# Fitting a Helical Minibinder to a (2Fe-2S)-Binding Protein

A surface that places charged side chains beside greasy ones poses a double problem: a binder must cover the nonpolar groups without stripping water from charges it cannot pair. The target here, a (2Fe-2S)-binding protein from unclassified Synechococcales, presented such a surface to a 90-residue minibinder. All structures and binding effects described below were computed rather than measured and, however reasonable, remain predictions.

Target sequence: MPTIKFVNEDKQVVAADGANLRFKALENGVDIYKLMGKLTNCGGYGQCATCLVEVTEGLENLSPKTAFEERKLKRKPENYRLACQALVNGPVSIKTKPGG

Starting binder sequence: ESPKEYEEELDDMIFNLEDIAEQTGNPLQKLVVKKLKKMFKKAKKAKSKKKKMKKLKKLMFKMAKAHKVHMKVLHGNHDEELKAVLADLQ

Computed backbone of the complex, before any changes:
């Protein structure tokens, strides 16, 4: 079963193949939202870009970027993903709240 | 908390709001984005870190409010709410 490592939080979470990254983060008490995201997020429906994470290892183990992600993240490095759009299919290391 | 962190969040939200306005084609949404861009540019020019932070925080709440209405427009007509958002940006 894939392991999700949340680098900033020093947490490891075991997930089934195809697990939604946003759901697994929230389920395990990992705070993925900066202030703007806490004020106004879409609840994971892929209409906002507030669930931004950086993939530090295992980018190839996530589902391909969606068309929504390609549009919203075109100004971001290739290893940035929207947690609500990313499905986990292998080991991955995630940095929450990238930037700043 | 730093002005840079707030600036990054606000810049990302401007991009998102603009993308939603492009998807819908709603001219009121485009006007909201234009006003917010002007306010953001002015806030970034504040010379005092304290004044800059105050302006950025205030703008963050205004952008969050605008975003909620922009999201609703994806699913129907909300021109009255958009007009209220515009009035709040005066």
């Amino acid at each position: 079963m894939p392991t999700i490592k949340f680098v900033n939080e020093d947490k490891q979470v075991v997930a089934a193949d195809g697990a939604n990254l946003r759901f697994k983060a929230l389920e395990n008490g990992v705070d993925i939202y900066k202030l703007m995201g806490k004020l106004t997020n879409c609840g994971g429906y892929g209409q906002c870009a507030t669930c931004l994470v950086e993939v530090t290892e295992g980018l190839e183990n996530l589902s391909p970027k969606t068309a929504f992600e390609e549009r919203k993240l075109k100004r971001k490095p290739e290893n940035y993903r929207l947690a609500c759009q990313a499905l986990v299919n292998g080991p991955v290391s995630i940095k929450t709240k990238p930037g700043g | 908390e730093s002005p840079k962190e707030y600036e990054e969040e606000l810049d990302d939200m401007i991009f998102n709001l603009e993308d939603i306005a492009e998807q819908t084609g709603n001219p009121l949404q485009k006007l909201v984005v234009k006003k917010l861009k002007k306010m953001f540019k002015k806030a970034k020019k504040a010379k005092s870190k304290k004044k800059k932070m105050k302006k950025l925080k205030k703008l963050m709440f205004k952008m969050a409010k605008a975003h909620k209405v922009h999201m609703k427009v994806l699913h129907g007509n909300h021109d009255e709410e958009l007009k209220a958002v515009l009035a709040d940006l005066q």

On the target, Leu35, Met36 and Leu39 formed a hydrophobic patch, while Arg71, Lys72, Lys74, Arg75 and Lys76 formed a basic stretch. Helix 1 of the starting binder spanned both, and helix 3 ran from the patch toward target Thr40 and Gln47. Each variant was made by substitution in the best binder so far, called the parent, and compared with it.

## 1. E5T and D12V

Together, E5T and D12V were predicted to weaken binding greatly. In binder helix 1, Glu5 had only grazed target Gly100, whereas Asp12 had formed salt bridges with target Arg75 and Lys76. Valine cannot pair with those charges, making it the likelier cause, although both new side chains are β-branched and poorly suited to helices. The variant could not be placed reliably on the target and was discarded.

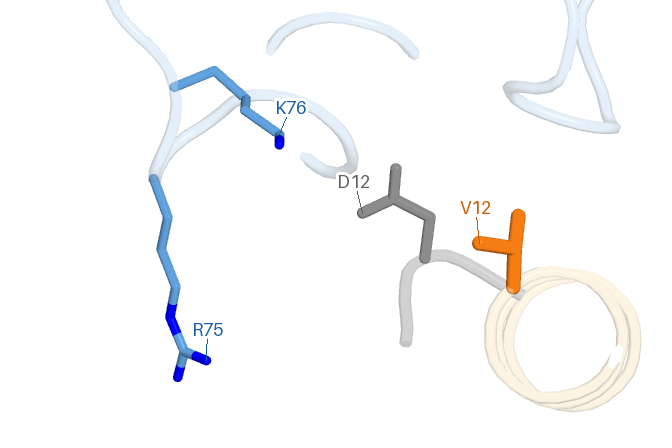
Binder substitution D12V, with the old side chain in gray, the new one in orange, and target Arg75 and Lys76 in blue. Throughout, dashed lines are the polar contacts of just the one model drawn; only those that persist from model to model count as bonds in the text.

## 2. N16H and D19T

The predicted effect of N16H with D19T was strongly negative. Farther along helix 1, Asn16 had hydrogen-bonded to target Lys72, and Asp19 had lain against target Arg71 and Lys72, pairing with their charges. Threonine removed the negative charge, and histidine put a ring in place of a compact amide. Either could have been responsible, and the new contacts were too uncertain to interpret.

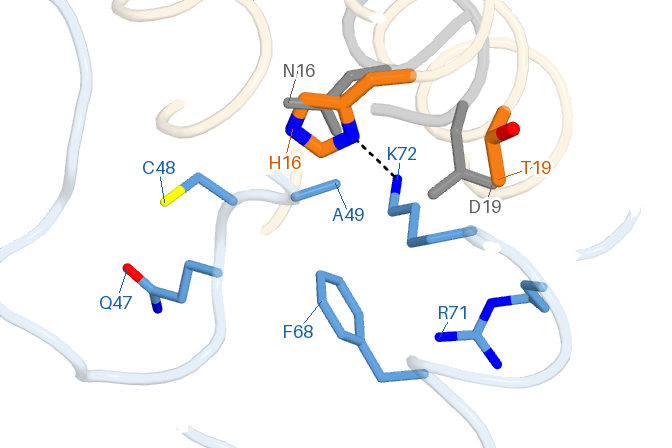
Binder substitutions N16H and D19T, with target residues including Phe68, Arg71 and Lys72.

## 3. D19Y and F61Q

Combining D19Y with F61Q was predicted to destabilize the complex severely. Tyrosine could not reproduce the salt bridges from binder Asp19 to target Arg71 and Lys72. In helix 3, polar glutamine replaced the Phe61 ring that had rested on target Leu39. No dependable binding geometry emerged, perhaps because the charged and hydrophobic regions were disturbed at once.

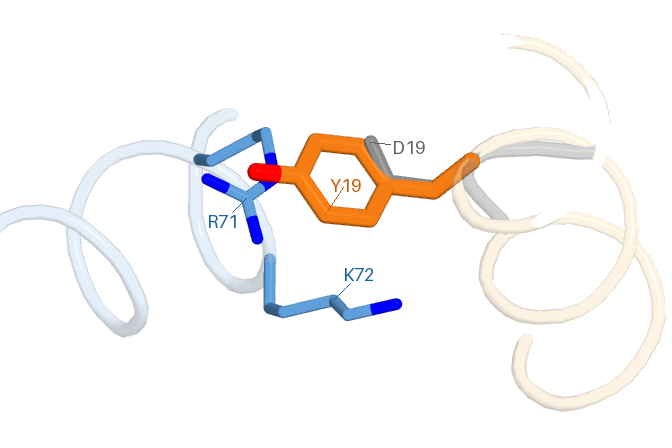
Binder substitution D19Y beside target Arg71 and Lys72, with the variant laid onto the parent's pose.

## 4. D11P

On its own, D11P was predicted to weaken binding. Binder Asp11 had held target Arg75 through a salt bridge and a backbone hydrogen bond. Proline has neither a charge nor a backbone amide hydrogen, so it may have both removed the pairing and distorted helix 1. The variant's placement was uncertain, and the starting design remained the parent.

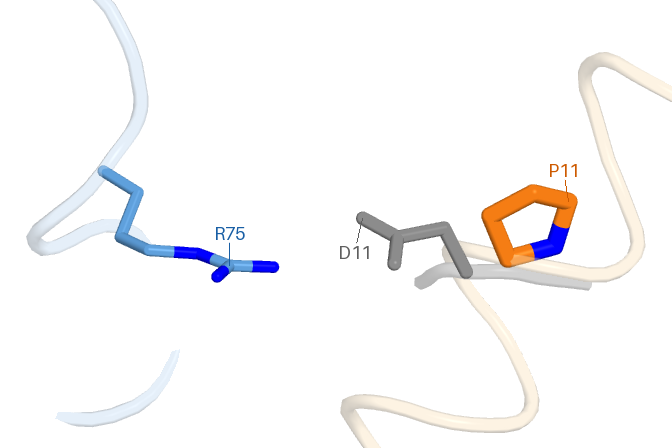
Binder substitution D11P beside target Arg75.

## 5. M71L

The substitution M71L was predicted to strengthen binding, and this variant became the parent. In helix 3, leucine lay against target Gln47 just as methionine had, while binder Met60 lost its contact with target Leu39. These contacts did not explain the gain. One possibility is that leucine, with fewer rotatable bonds, gave up less freedom on settling against the target.

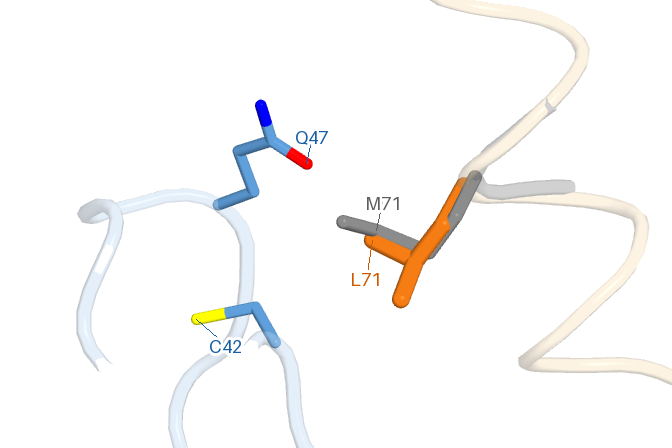
Binder substitution M71L with target Cys42 and Gln47.

## 6. E9D and D19E

The pair E9D and D19E had a strongly negative predicted effect. Binder Glu9 had fitted against target Lys34 and Met36 and hydrogen-bonded to the backbone of target Leu35 and Met36. Aspartate, a methylene shorter, may have failed to reach that backbone, while the longer Glu19 may have been misaligned with target Arg71 and Lys72. No trustworthy arrangement was available to distinguish these ideas. Since both substitutions preserved charge, the result suggested that geometry mattered too.

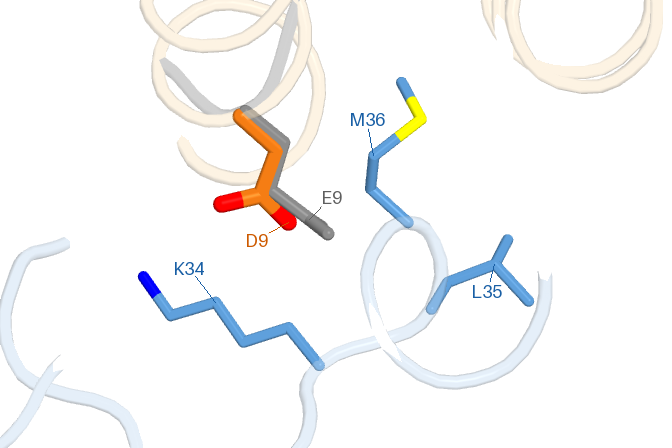
Binder substitution E9D with target Lys34, Leu35 and Met36, the variant superimposed on the parent's pose.

## 7. E9Q and L10T

Introduced together, E9Q and L10T were predicted to stabilize the complex, and both were carried forward. Binder Gln9 kept the contacts with target Lys34 and Met36 and the hydrogen bonds to the backbone of target Leu35 and Met36. Glutamine matches the reach of glutamate without its charge, which may have made it easier to bury beside the hydrophobic patch.

Binder Leu10 had only brushed target Met36, and Thr10 made no lasting contact. Elsewhere, binder Met63 gained contact with target Met36, and binder His67 met target Cys48 but lost its hydrogen bond to target Thr40. Binder Asp19 lost its close packing with target Arg71 and Lys72 while retaining the salt bridges. Neither substitution could be credited alone.

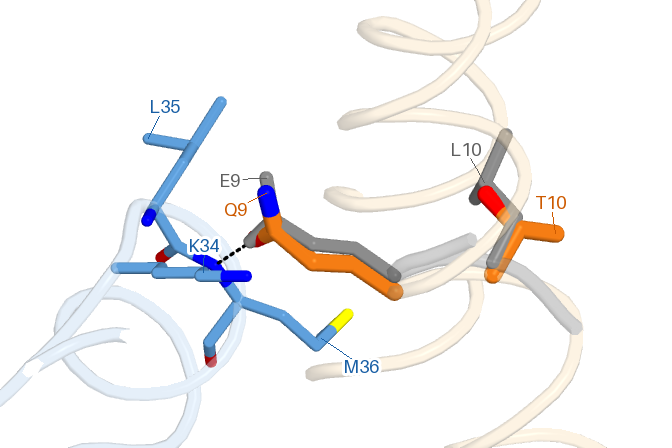
Binder substitutions E9Q and L10T with target Lys34, Leu35 and Met36.

## 8. K49D and H70F

For K49D with H70F, the predicted effect was positive, and the variant became the new parent. Neither helix 3 position touched the target steadily before or after, so the contacts offered no explanation. Aspartate near the start of a helix can complement the helix dipole, and phenylalanine might have improved packing within the binder, but these possibilities were not tested separately.

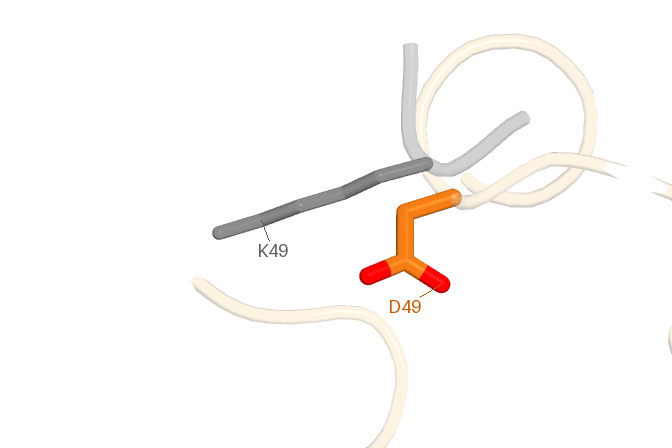
Binder substitution K49D, with no target residue close enough to draw.

## 9. L31K and E80K

Predicted binding was essentially unchanged by L31K and E80K, and the parent was kept. Binder positions 31, in helix 2, and 80, in helix 4, had no steady target contact with either the old or the new side chains. The added positive charge was presumably too remote from the target's basic stretch to matter.

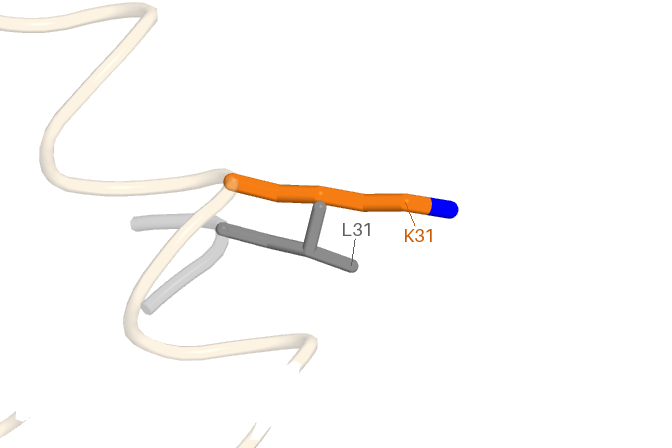
Binder substitution L31K, with no target residue within drawing range.

## 10. Q29S and V73D

The predicted effect of Q29S with V73D was neutral, and neither was adopted. Binder position 29, in helix 2, stayed clear of the target, as did position 73, in helix 3. Thus even a helix that formed part of the interface appeared to accept a new charge at a position outside the contact surface.

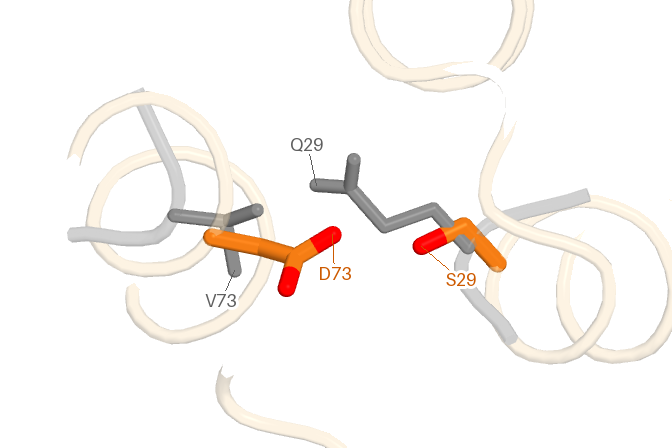
Binder substitutions Q29S and V73D, with no target residue near enough to show.

## 11. A87K

The single substitution A87K left the predicted stability of the complex about the same. Neither alanine nor lysine engaged the target from this site near the end of helix 4. The longer side chain apparently found no partner there, and it was not retained.

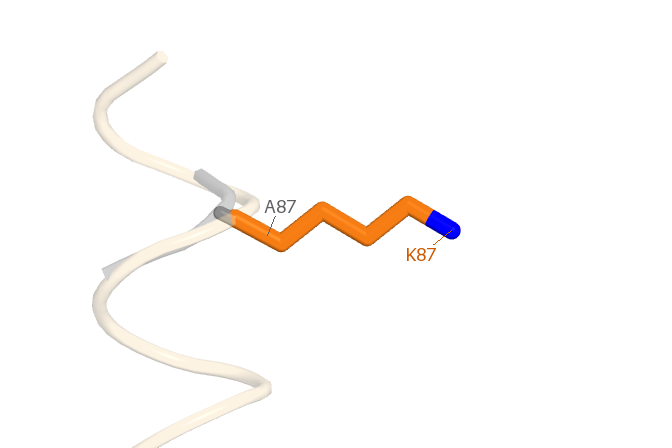
Binder substitution A87K, too far from the target for any of its residues to be drawn.

## 12. P3I and Q29S

Pairing P3I with Q29S made no appreciable difference to predicted binding. Neither binder position contacted the target consistently, although binder Glu1 gained a contact with target Lys34 and a hydrogen bond to the backbone of target Leu35. Removing proline may have let the start of helix 1 rearrange, but the additional contacts brought no evident benefit, and the parent stood.

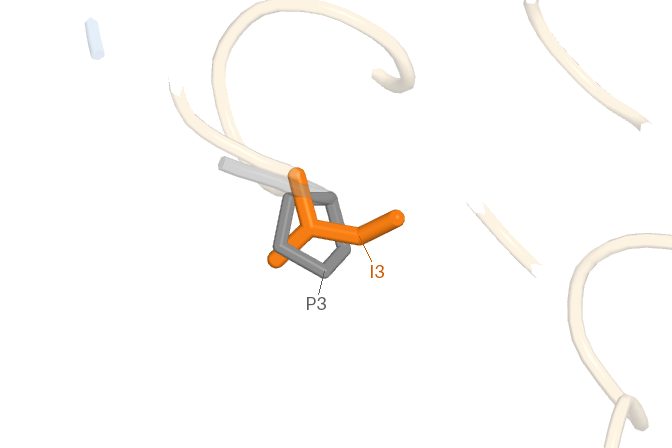
Binder substitution P3I, with no target residue close enough to appear.

## 13. E7M and L31K

With E7M and L31K, the complex was predicted to be about as stable as before. Binder position 7 lay between interface residues in helix 1, yet neither glutamate nor methionine made a persistent target contact there. Position 31 again made none. The new hydrophobic side chain seemingly had no target surface to cover, and the variant was set aside.

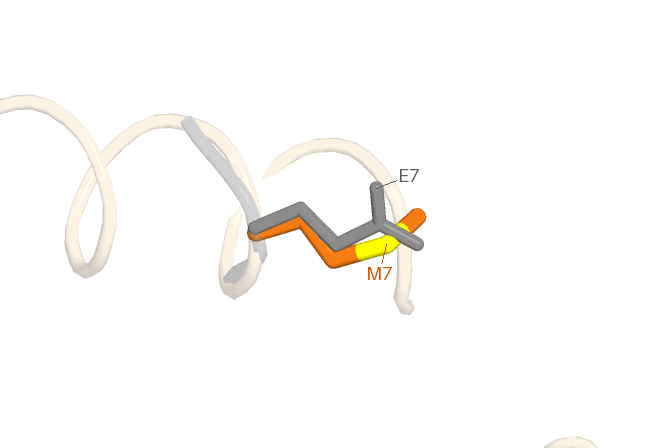
Binder substitution E7M, with no target residue near enough to include.

## 14. Y6W and F15D

The substitutions Y6W and F15D were predicted to weaken binding sharply. Binder Tyr6 had leaned on target Leu35, and binder Phe15 had nestled against target Lys72, Lys74 and Arg75. An acid might seem suited to those basic neighbors, but lysine and arginine also have long hydrocarbon stems, which a ring covers far better than aspartate can. Loss of that cover, or crowding by the larger Trp6, could explain why no convincing binding mode was found.

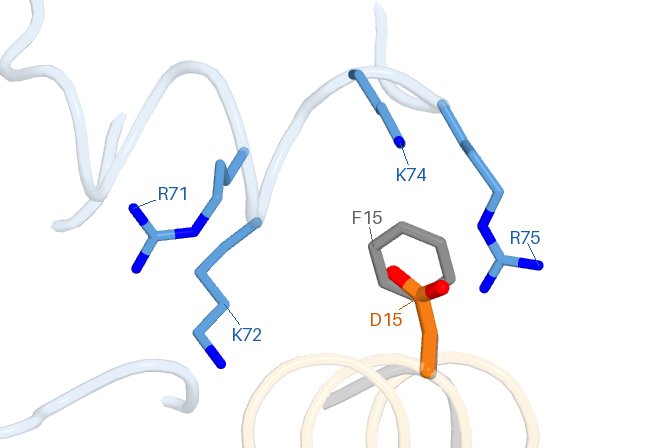
Binder substitution F15D with target Arg71, Lys72, Lys74 and Arg75, the variant overlaid on the parent's pose.

## 15. Y6R and D11E

A large negative effect was predicted for Y6R with D11E. Arginine put a positive charge where binder Tyr6 had met hydrophobic target Leu35, and glutamate lengthened the acid that had paired with target Arg75. The variant's contacts could not be established. Both replacements of Tyr6 had now fared poorly, but each came with another interface substitution, so its own importance remained unresolved.

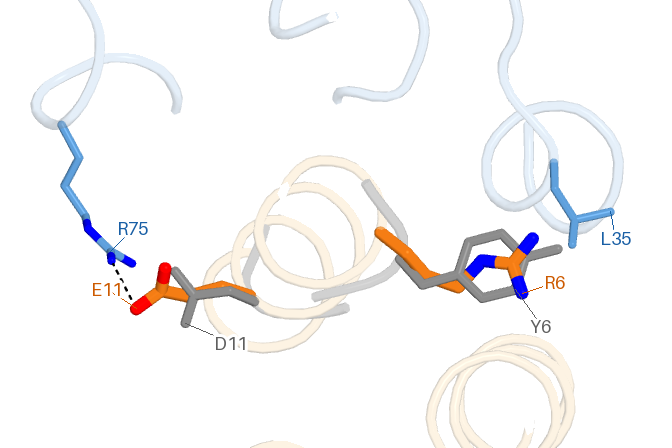
Binder substitutions D11E and Y6R with target Leu35 and Arg75.

## 16. F15M and N16S

Jointly, F15M and N16S were predicted to destabilize the complex greatly. Binder Met15 still touched target Arg75 but lacked the ring's contacts with target Lys72 and Lys74. Binder Ser16 kept a hydrogen bond to target Lys72 but lost the packing and backbone hydrogen bond that Asn16 had made in the parent.

The losses extended along helix 1: Glu8 no longer hydrogen-bonded to the backbone of target Gly100, and Asp12 lost its salt bridge to target Arg75. This pattern suggested that Phe15, Asn16 or both helped seat the whole helix.

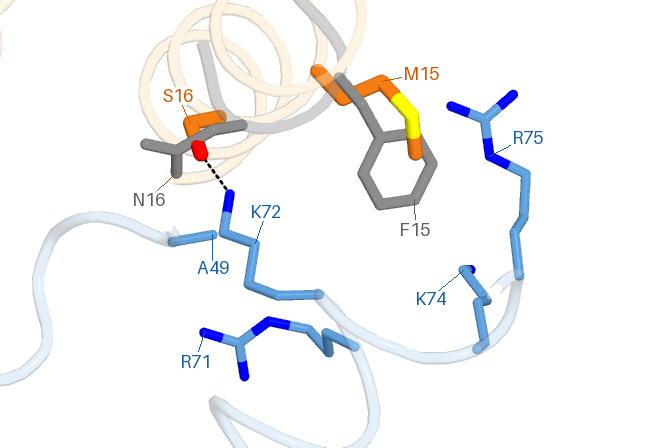
Binder substitutions F15M and N16S with target Ala49, Arg71, Lys72, Lys74 and Arg75.

## 17. D19P and L74M

Binding was predicted to weaken drastically with D19P and L74M. Binder Asp19 had formed salt bridges with target Arg71 and Lys72, whereas binder Leu74, initially against target Gln47, had no steady contact in this parent. Proline was therefore the more probable cause, since it removed the charge and could have disrupted helix 1. The variant's position on the target was unresolved, and the parent was retained.

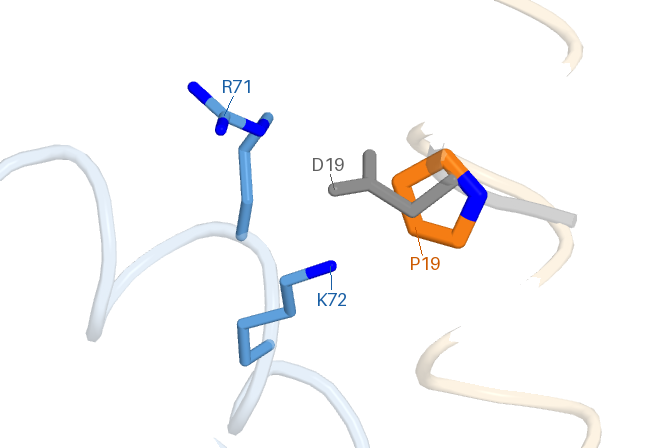
Binder substitution D19P beside target Arg71 and Lys72, with the variant aligned to the parent's pose.

## What the Target Wants from a Binder

The best design was variant 8, which carried E9Q, L10T, K49D, H70F and M71L. It was predicted to bind far better than the starting design, and its interface was modelled with confidence.

Final binder sequence: ESPKEYEEQTDDMIFNLEDIAEQTGNPLQKLVVKKLKKMFKKAKKAKSDKKKMKKLKKLMFKMAKAHKVFLKVLHGNHDEELKAVLADLQ

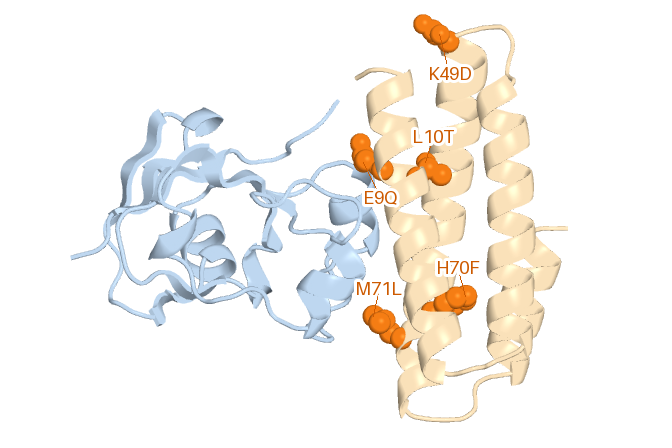
The final complex, with the target in pale blue, the binder in pale orange, and side chains that differ from the start as orange spheres.

Against the target's basic stretch, the predictions favored an unbroken helix bearing short acids: binder Asp11 for target Arg75, Asp12 for Arg75 and Lys76, and Asp19 for Arg71 and Lys72. Binder Glu8 added salt bridges to target Lys34 and Lys76. Among these charges, the predictions favored keeping aromatic Phe15 across the target's lysine and arginine side chains, and the amide of Asn16 beside target Lys72.

At the hydrophobic patch, the favored design used Gln9, introduced with Thr10, to reach the target backbone. Binder Tyr6, Met13, Met60, Phe61, Met63 and Ala64 supplied largely nonpolar cover for target Leu35, Met36 and Leu39. Opposite target Gln47, leucine was preferred to methionine at binder position 71, the only gain traced to a single substitution.

The predictions disfavored proline within the contacting part of helix 1, along with variants that removed or lengthened its aspartates, shortened residue 9, or replaced the interface aromatics or Asn16. Most of that evidence came from paired substitutions and so did not isolate individual positions. Outside the interface, substitutions had little predicted effect, apart from the unexplained benefit of K49D with H70F.